Client: The target is a copper-binding protein from Gammaproteobacteria, possibly just one domain of it: MAGPTKPVSTEMPQSARTASATGTVESVNAAAGTITLAHGPVDALGWPAMTMGFKATPQQIASVKAGQLVQFEFASQGMDATIIEIALAQQ

The starting design is an 89-residue minibinder: GANFRFRFYEVDEDRVERFVRRMFRGSPGSFEKQEEDMLNFFRHNRFYSRRTKRRLLRVLTEIFREKFPREGRNLRRAVRRVERIIREN

Computed backbone of the complex, before any changes:
Amino acid sequence: MAGPTKPVSTEMPQSARTASATGTVESVNAAAGTITLAHGPVDALGWPAMTMGFKATPQQIASVKAGQLVQFEFASQGMDATIIEIALAQQ
Amino acid sequence: GANFRFRFYEVDEDRVERFVRRMFRGSPGSFEKQEEDMLNFFRHNRFYSRRTKRRLLRVLTEIFREKFPREGRNLRRAVRRVERIIREN
């Protein structure tokens, strides 16, 4: 018998969605592992322009500072969002 | 609905209300988790107009009553915390 031909998941499937946005870094919080971003609308998700905290790696947090304009890709599940990729945009 | 500007963006209050309803009505988790999510939303968006923030608080209070009918005392406390955040902005 071959092993599973499909990935086997022991976790409940989650409605994680990915999207991209542009925003300004409001703050970083290395202790909490977050970057707070004021971003424009994310039409793909039906999100308005708003400010929200995004989970991020220590390397991502170290790569940005308050006031910087960034382009970022993120995954979200409701209010829980995580940076996939973040980079400085044109300043 | 009314609109206002937030940073470089025009903010549609109806769209923000729909977002809040979708995110909080549909989210799983404890009262405590969702209370913290609510508080953070208001902390992060202190530059939304006060009118908008009060409208959203009314919407969220309705949603929390529906989702957490046994948390009345804790919900009243949470509402007071949000009201303080709104006043201090």

Where does it sit?

Consultant: Across the target's loops around Trp47, Pro48 and Met79, and the strand carrying Met50 and Thr51, with acidic residues nearby. All structures and binding effects here are computed, not measured, and may be mistaken. Each step changes the binder and is compared with the reference, the best design so far.

Client: Take asparagine in place of Asp37, which touches target Met79, and tyrosine in place of Phe41, which grazes target Met50. What does that do to binding?

Consultant: It is predicted to weaken binding greatly. Both contacts survive, while binder Tyr48 loses a hydrogen bond and binder Ser27 gains one. That hardly explains so large a drop.

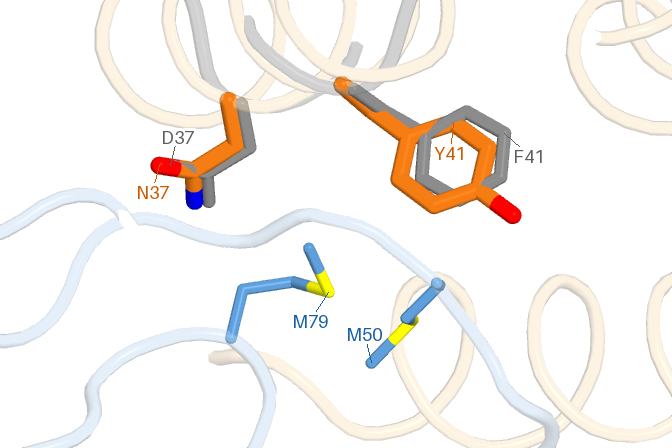
Asn37 and Tyr41 near target Met50 and Met79, with old side chains gray, new ones orange and target residues blue. Here and below, any dashes link polar atoms that lie close in one sampled model; a bond that most other predictions lack is treated as absent in the text.

Client: Binder Arg15 forms a salt bridge with target Asp43, hydrogen-bonds to the Trp47 backbone and touches Pro48. True or false: lysine in place of Arg15, with glutamate in place of Asp37, would boost affinity.

Consultant: False; predicted affinity falls. Lys15 keeps the bridge but not the backbone bond, Glu37 leaves target Met79, and binder Lys33 loses its bridge to target Asp80. Either change could be responsible.

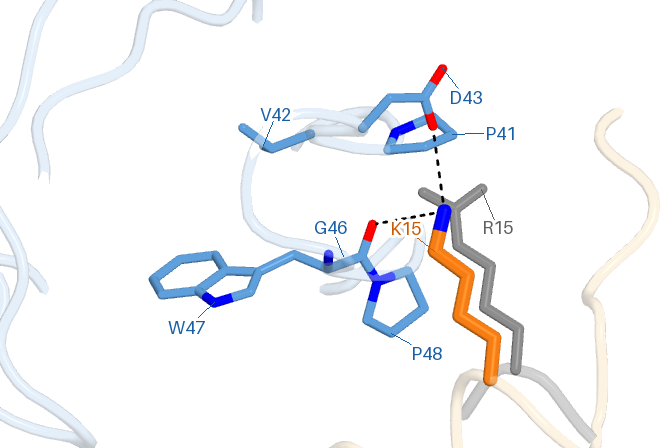
Lysine in place of Arg15, near target Asp43, Trp47 and Pro48.

Client: Would it bind better or worse with just alanine in place of Asp37, that neighbor of target Met79?

Consultant: Worse, by prediction. The contact goes, as do the bridges from binder Arg7 and Lys33 to target Glu26 and Asp80. Aspartate may help seat the binder's third helix.

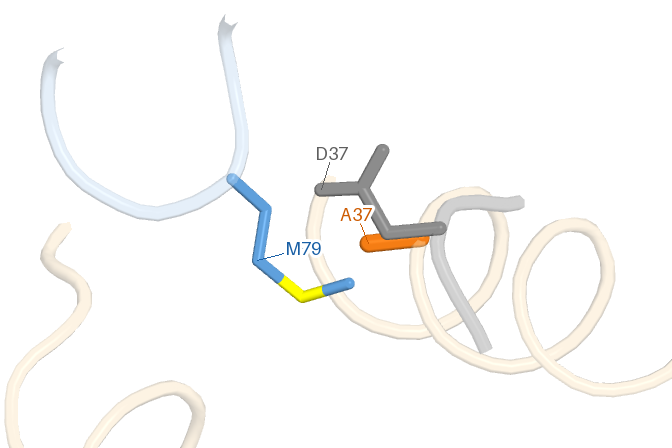
Alanine in place of Asp37, near target Met79.

Client: Binder His44 rests on target Thr36 and Thr51. Does leucine in place of His44 make a weaker binder?

Consultant: Not weaker, just equivalent in the prediction. Leucine keeps both contacts and adds target Met52, though binder Arg7 loses its bridge. Filling the space may matter more than having a ring.

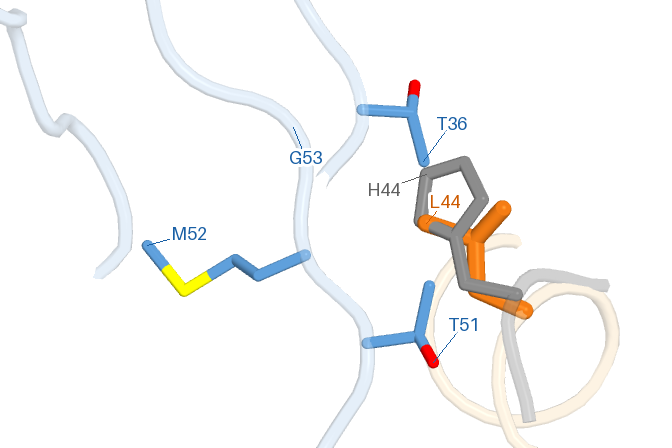
Leucine in place of His44, near target Thr36, Thr51 and Met52.

Client: Would valine in place of Phe24 and glycine in place of Asp37 compromise the hold? Both old residues touch target Met79.

Consultant: Yes, severely, the prediction says. Val24 loses that methionine, Gly37 only brushes it, and the binder moves. Shrinking both probably strips away much of its cover.

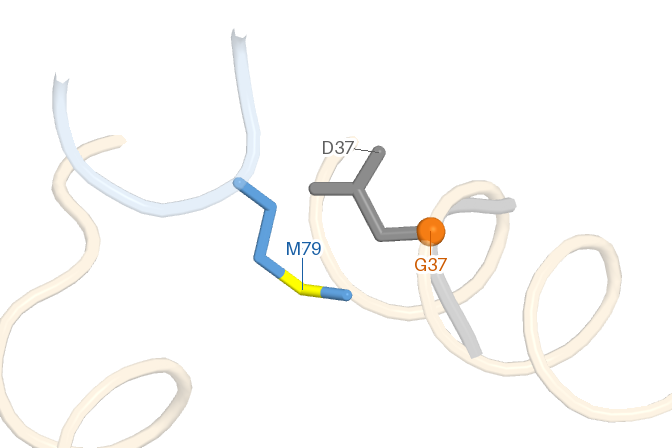
Glycine in place of Asp37, near target Met79.

Client: Binder Phe19 lies against target Trp47, Pro48 and Met50, and Phe24 against target Met79. What do arginine in place of Phe19 and tryptophan in place of Phe24 do?

Consultant: They sharply weaken predicted binding, and the binder can no longer be placed reliably. A charge on that nonpolar patch could be costly, as could the larger ring, but there are no trustworthy contacts to check.

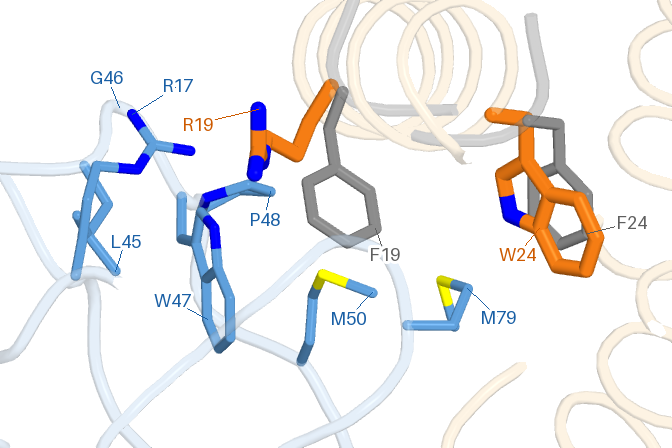
Arg19 and Trp24 near target Trp47, Pro48, Met50 and Met79.

Client: Binder Val16 touches target Pro48, and Arg22 hydrogen-bonds to the target's Leu45 backbone. True or false: leucine in place of Val16 plus asparagine in place of Arg22 would raise affinity.

Consultant: False; computed affinity drops. Leu16 only skims the proline, and Asn22, perhaps too short, loses its bond. Binder Arg7 and Lys33 lose their bridges, and gains at binder Ser27 and Pro28 apparently don't compensate.

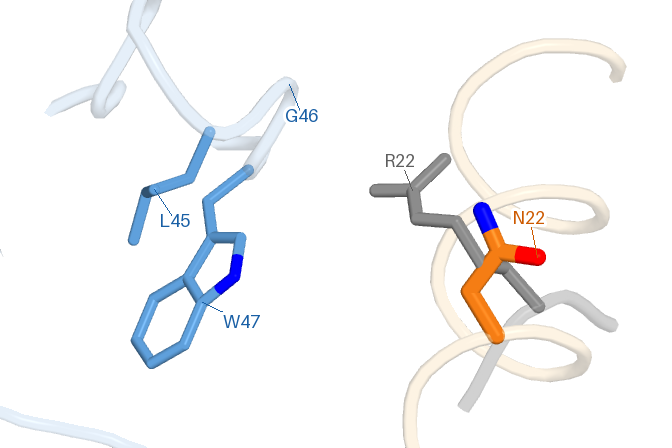
Asparagine in place of Arg22, near target Leu45, Gly46 and Trp47.

Client: Binder Met23 touches target Gly78 and Met79. Better or worse with glutamine in place of Met23?

Consultant: Better, as predicted, so this becomes the reference. Gln23 keeps both contacts, reaches target Trp47, and hydrogen-bonds to target Gln14 and the Gly78 backbone. Binder Ser27 bonds to the target's Met79 backbone, though binder Arg7 loses its bridge. Glutamine probably suits because it offers similar reach with a polar tip.

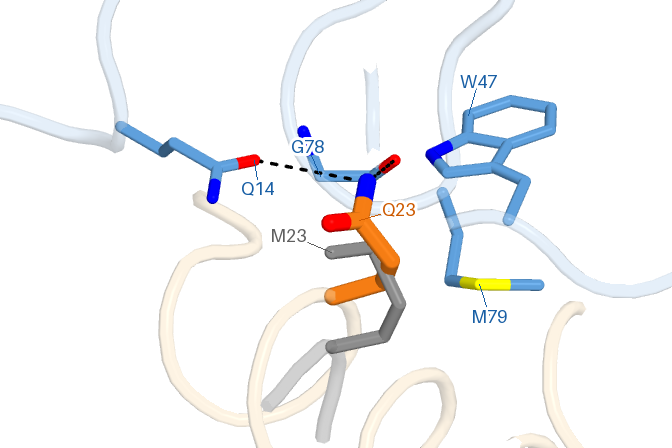
Glutamine in place of Met23, near target Gln14, Trp47, Gly78 and Met79.

Client: Binder Arg15 holds target Asp43 and Trp47, and Asn45 bonds to the target's Thr51 backbone. Do methionine in place of Arg15 and tyrosine in place of Asn45 weaken the binder?

Consultant: Yes, it is predicted to be far weaker. Tyr45 keeps its bond and adds target Met50 and Met52, but Met15 retains only target Pro48. Losing arginine's polar contacts is a plausible cause, though not isolated.

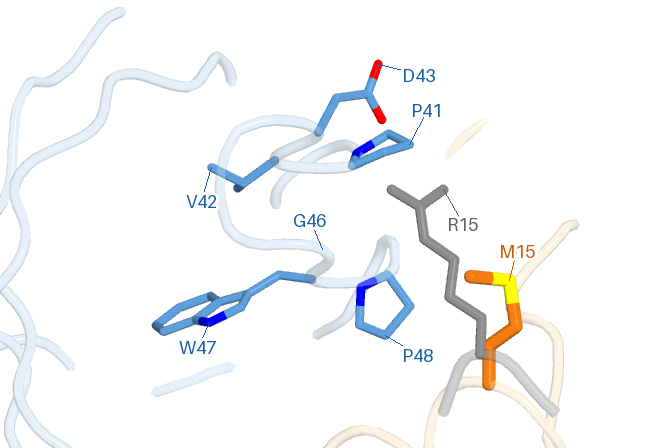
Methionine in place of Arg15, near target Asp43, Trp47 and Pro48.

Client: Would tyrosine in place of Gln23, which bonds to target Gln14 and Gly78, compromise the hold?

Consultant: Yes, badly, in the model. Tyr23 touches target Gly78 and Met79, but both hydrogen bonds vanish and the binder shifts. A bulky ring probably fits poorly where a flexible chain can settle.

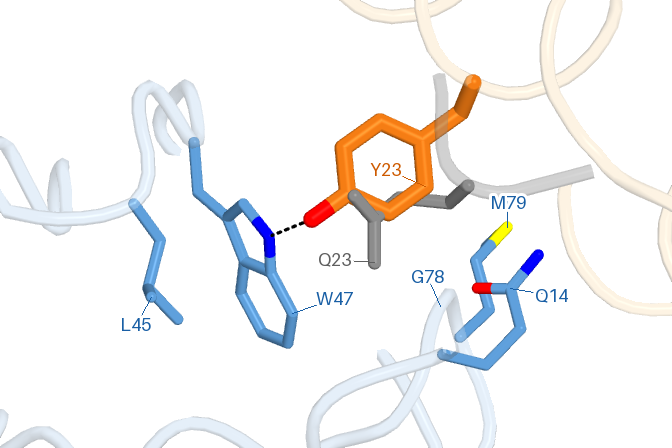
Tyrosine in place of Gln23, near target Gln14, Gly78 and Met79.

Client: Binder His44 now touches target Thr36, Thr51 and Met52. What does glycine in place of His44 do?

Consultant: It weakens predicted binding. Only a backbone hydrogen bond to target Thr51 is left here, and the binder repositions, presumably for want of a supporting side chain.

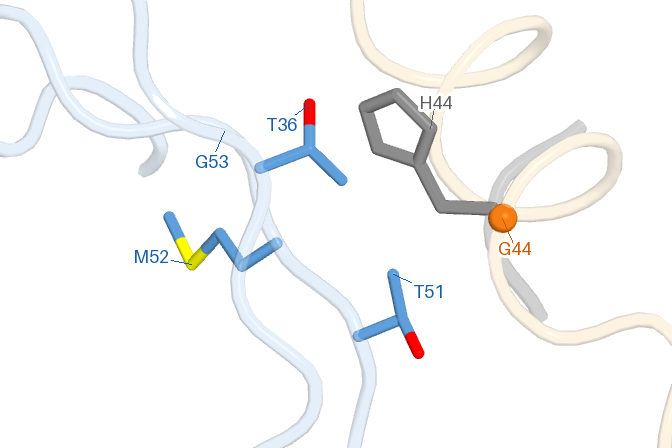
Glycine in place of His44, near target Thr36, Thr51 and Met52.

Client: Binder Phe19 covers target Trp47, Pro48, Met50 and now Met79. True or false: tyrosine in place of Phe19 would boost affinity.

Consultant: False; predicted affinity stays level, and the reference stands. Tyr19 keeps all but Met79, suggesting that the ring does the work and the hydroxyl is tolerated.

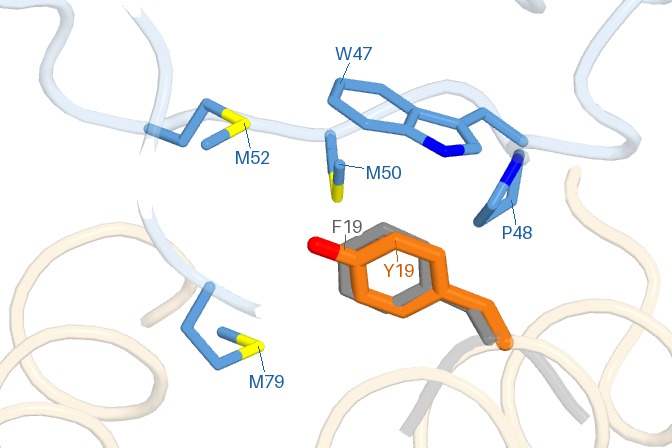
Tyrosine in place of Phe19, near target Trp47, Pro48, Met50 and Met79.

Client: Binder Gly26 shares a backbone hydrogen bond with target Gln14, and Tyr48 grazes target Ala49 and Met50. Better or worse with glutamate in place of Gly26 and tryptophan in place of Tyr48?

Consultant: Better in the prediction, and both enter the reference. Binder Glu26 forms a salt bridge with target Arg17, Trp48 settles against target Met50, and binder Pro28 meets target Gln77 and Asp80. Charge pairing and a broader ring could each help.

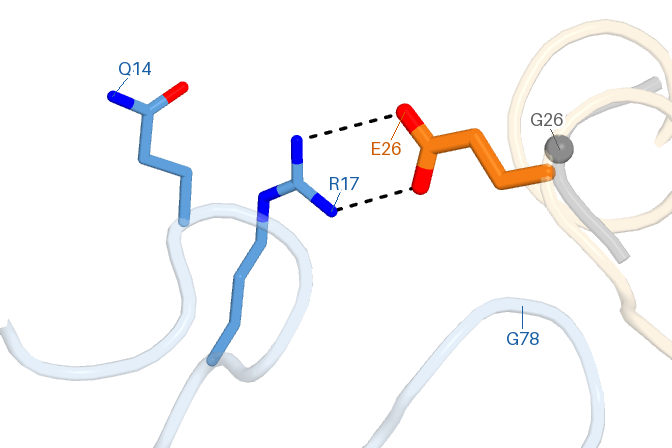
Glutamate in place of Gly26, near target Gln14, Arg17 and Gly78.

Client: Do tyrosine in place of Arg15 and serine in place of His44 make it weaker? The old residues bridge to target Asp43 and cover target Thr36, Thr51 and Met52, respectively.

Consultant: Yes, weaker as modelled. Tyr15 hydrogen-bonds to target Asp43 and the Trp47 backbone but lacks the charge, while Ser44 touches only target Thr51. Both losses may contribute.

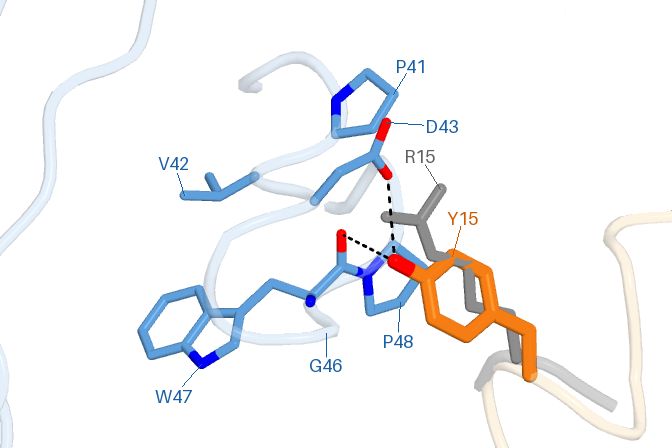
Tyrosine in place of Arg15, near target Asp43, Trp47 and Pro48.

Client: Would leucine in place of Phe47, a loop residue with no lasting target contact, compromise the hold?

Consultant: Unlikely; the predicted hold is about the same. Leucine doesn't engage the target either, which probably explains the indifference.

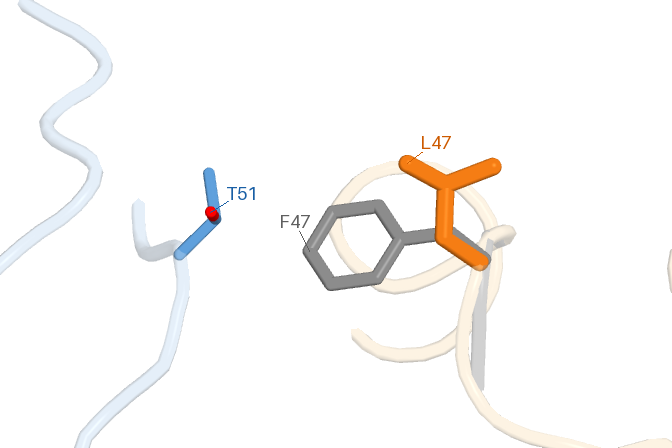
Leucine in place of Phe47, with target Thr51.

Client: Binder Phe6 now touches target His39, and His44 still covers target Thr36, Thr51 and Met52. What do methionine in place of Phe6 and threonine in place of His44 do?

Consultant: They weaken computed binding. Met6 moves to target Ala38, Ala49 and Met50, while Thr44 engages only target Thr51. That fits a need for size at 44, though Met6 may share the blame.

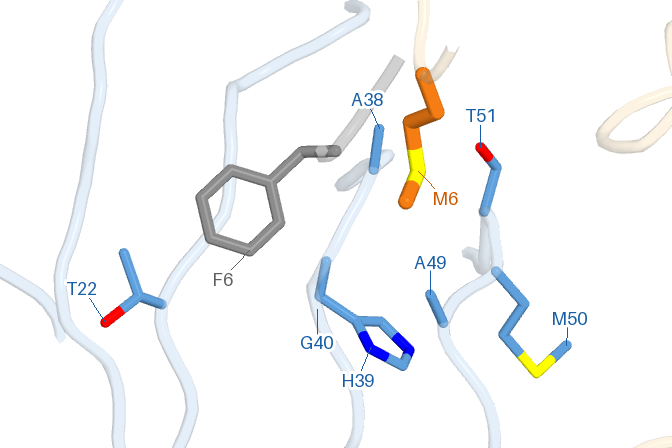
Methionine in place of Phe6, near target Ala38, His39, Ala49 and Met50.

Client: True or false: glycine in place of Pro28, which touches target Gln77 and Asp80, would raise affinity.

Consultant: False; predicted affinity holds steady. Both contacts disappear, so they probably contribute little.

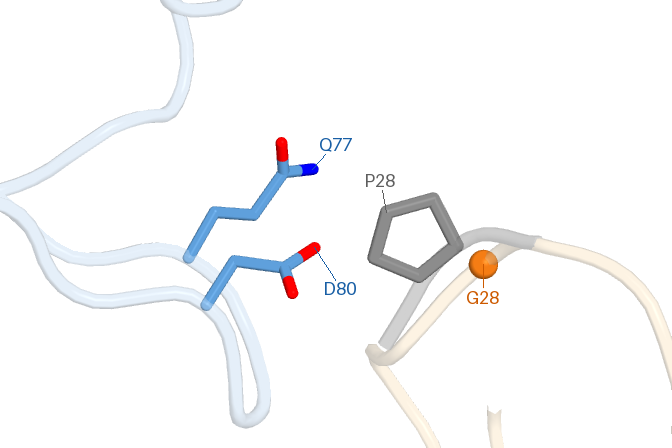
Glycine in place of Pro28, near target Gln77 and Asp80.

Client: Better or worse with arginine in place of His44, against target Thr36, Thr51 and Met52?

Consultant: Neither; it is expected to be similar. Arginine covers all three, its long chain apparently serving as leucine does.

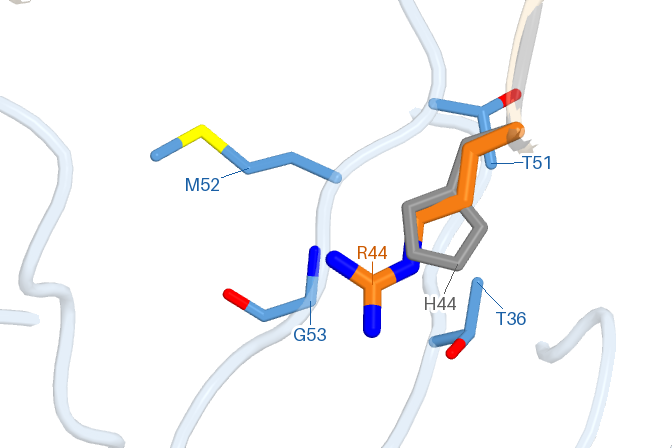
Arginine in place of His44, near target Thr36, Thr51 and Met52.

Client: Which design comes out best?

Consultant: The one carrying Gln23, Glu26 and Trp48, predicted to bind far better than the start, with a confidently modelled interface: GANFRFRFYEVDEDRVERFVRRQFRESPGSFEKQEEDMLNFFRHNRFWSRRTKRRLLRVLTEIFREKFPREGRNLRRAVRRVERIIREN

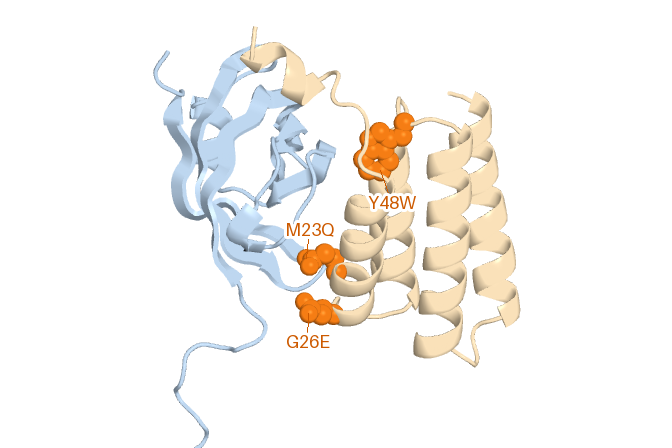
The whole complex, with the target pale blue, the binder pale orange and side chains that differ from the start as orange spheres.

Client: So what does this target want?

Consultant: The predictions favor nonpolar cover with well-placed polar partners around it. Keep phenylalanine or tyrosine at binder position 19, over target Trp47, Pro48 and Met50, and a sizeable side chain at 44, where histidine, leucine and arginine all serve. Glutamine at 23 suits the target's Gly78 backbone, and aspartate at 37 is favored beside target Met79.

On evidence from paired changes only, the predictions also favor binder Arg15 facing target Asp43, Phe24 on target Met79, Glu26 facing target Arg17, and Trp48 on target Met50. Binder positions 28 and 47 look tolerant. They argue against tyrosine at 23, replacing Asp37, small residues at 44 and, less certainly, a charge at 19.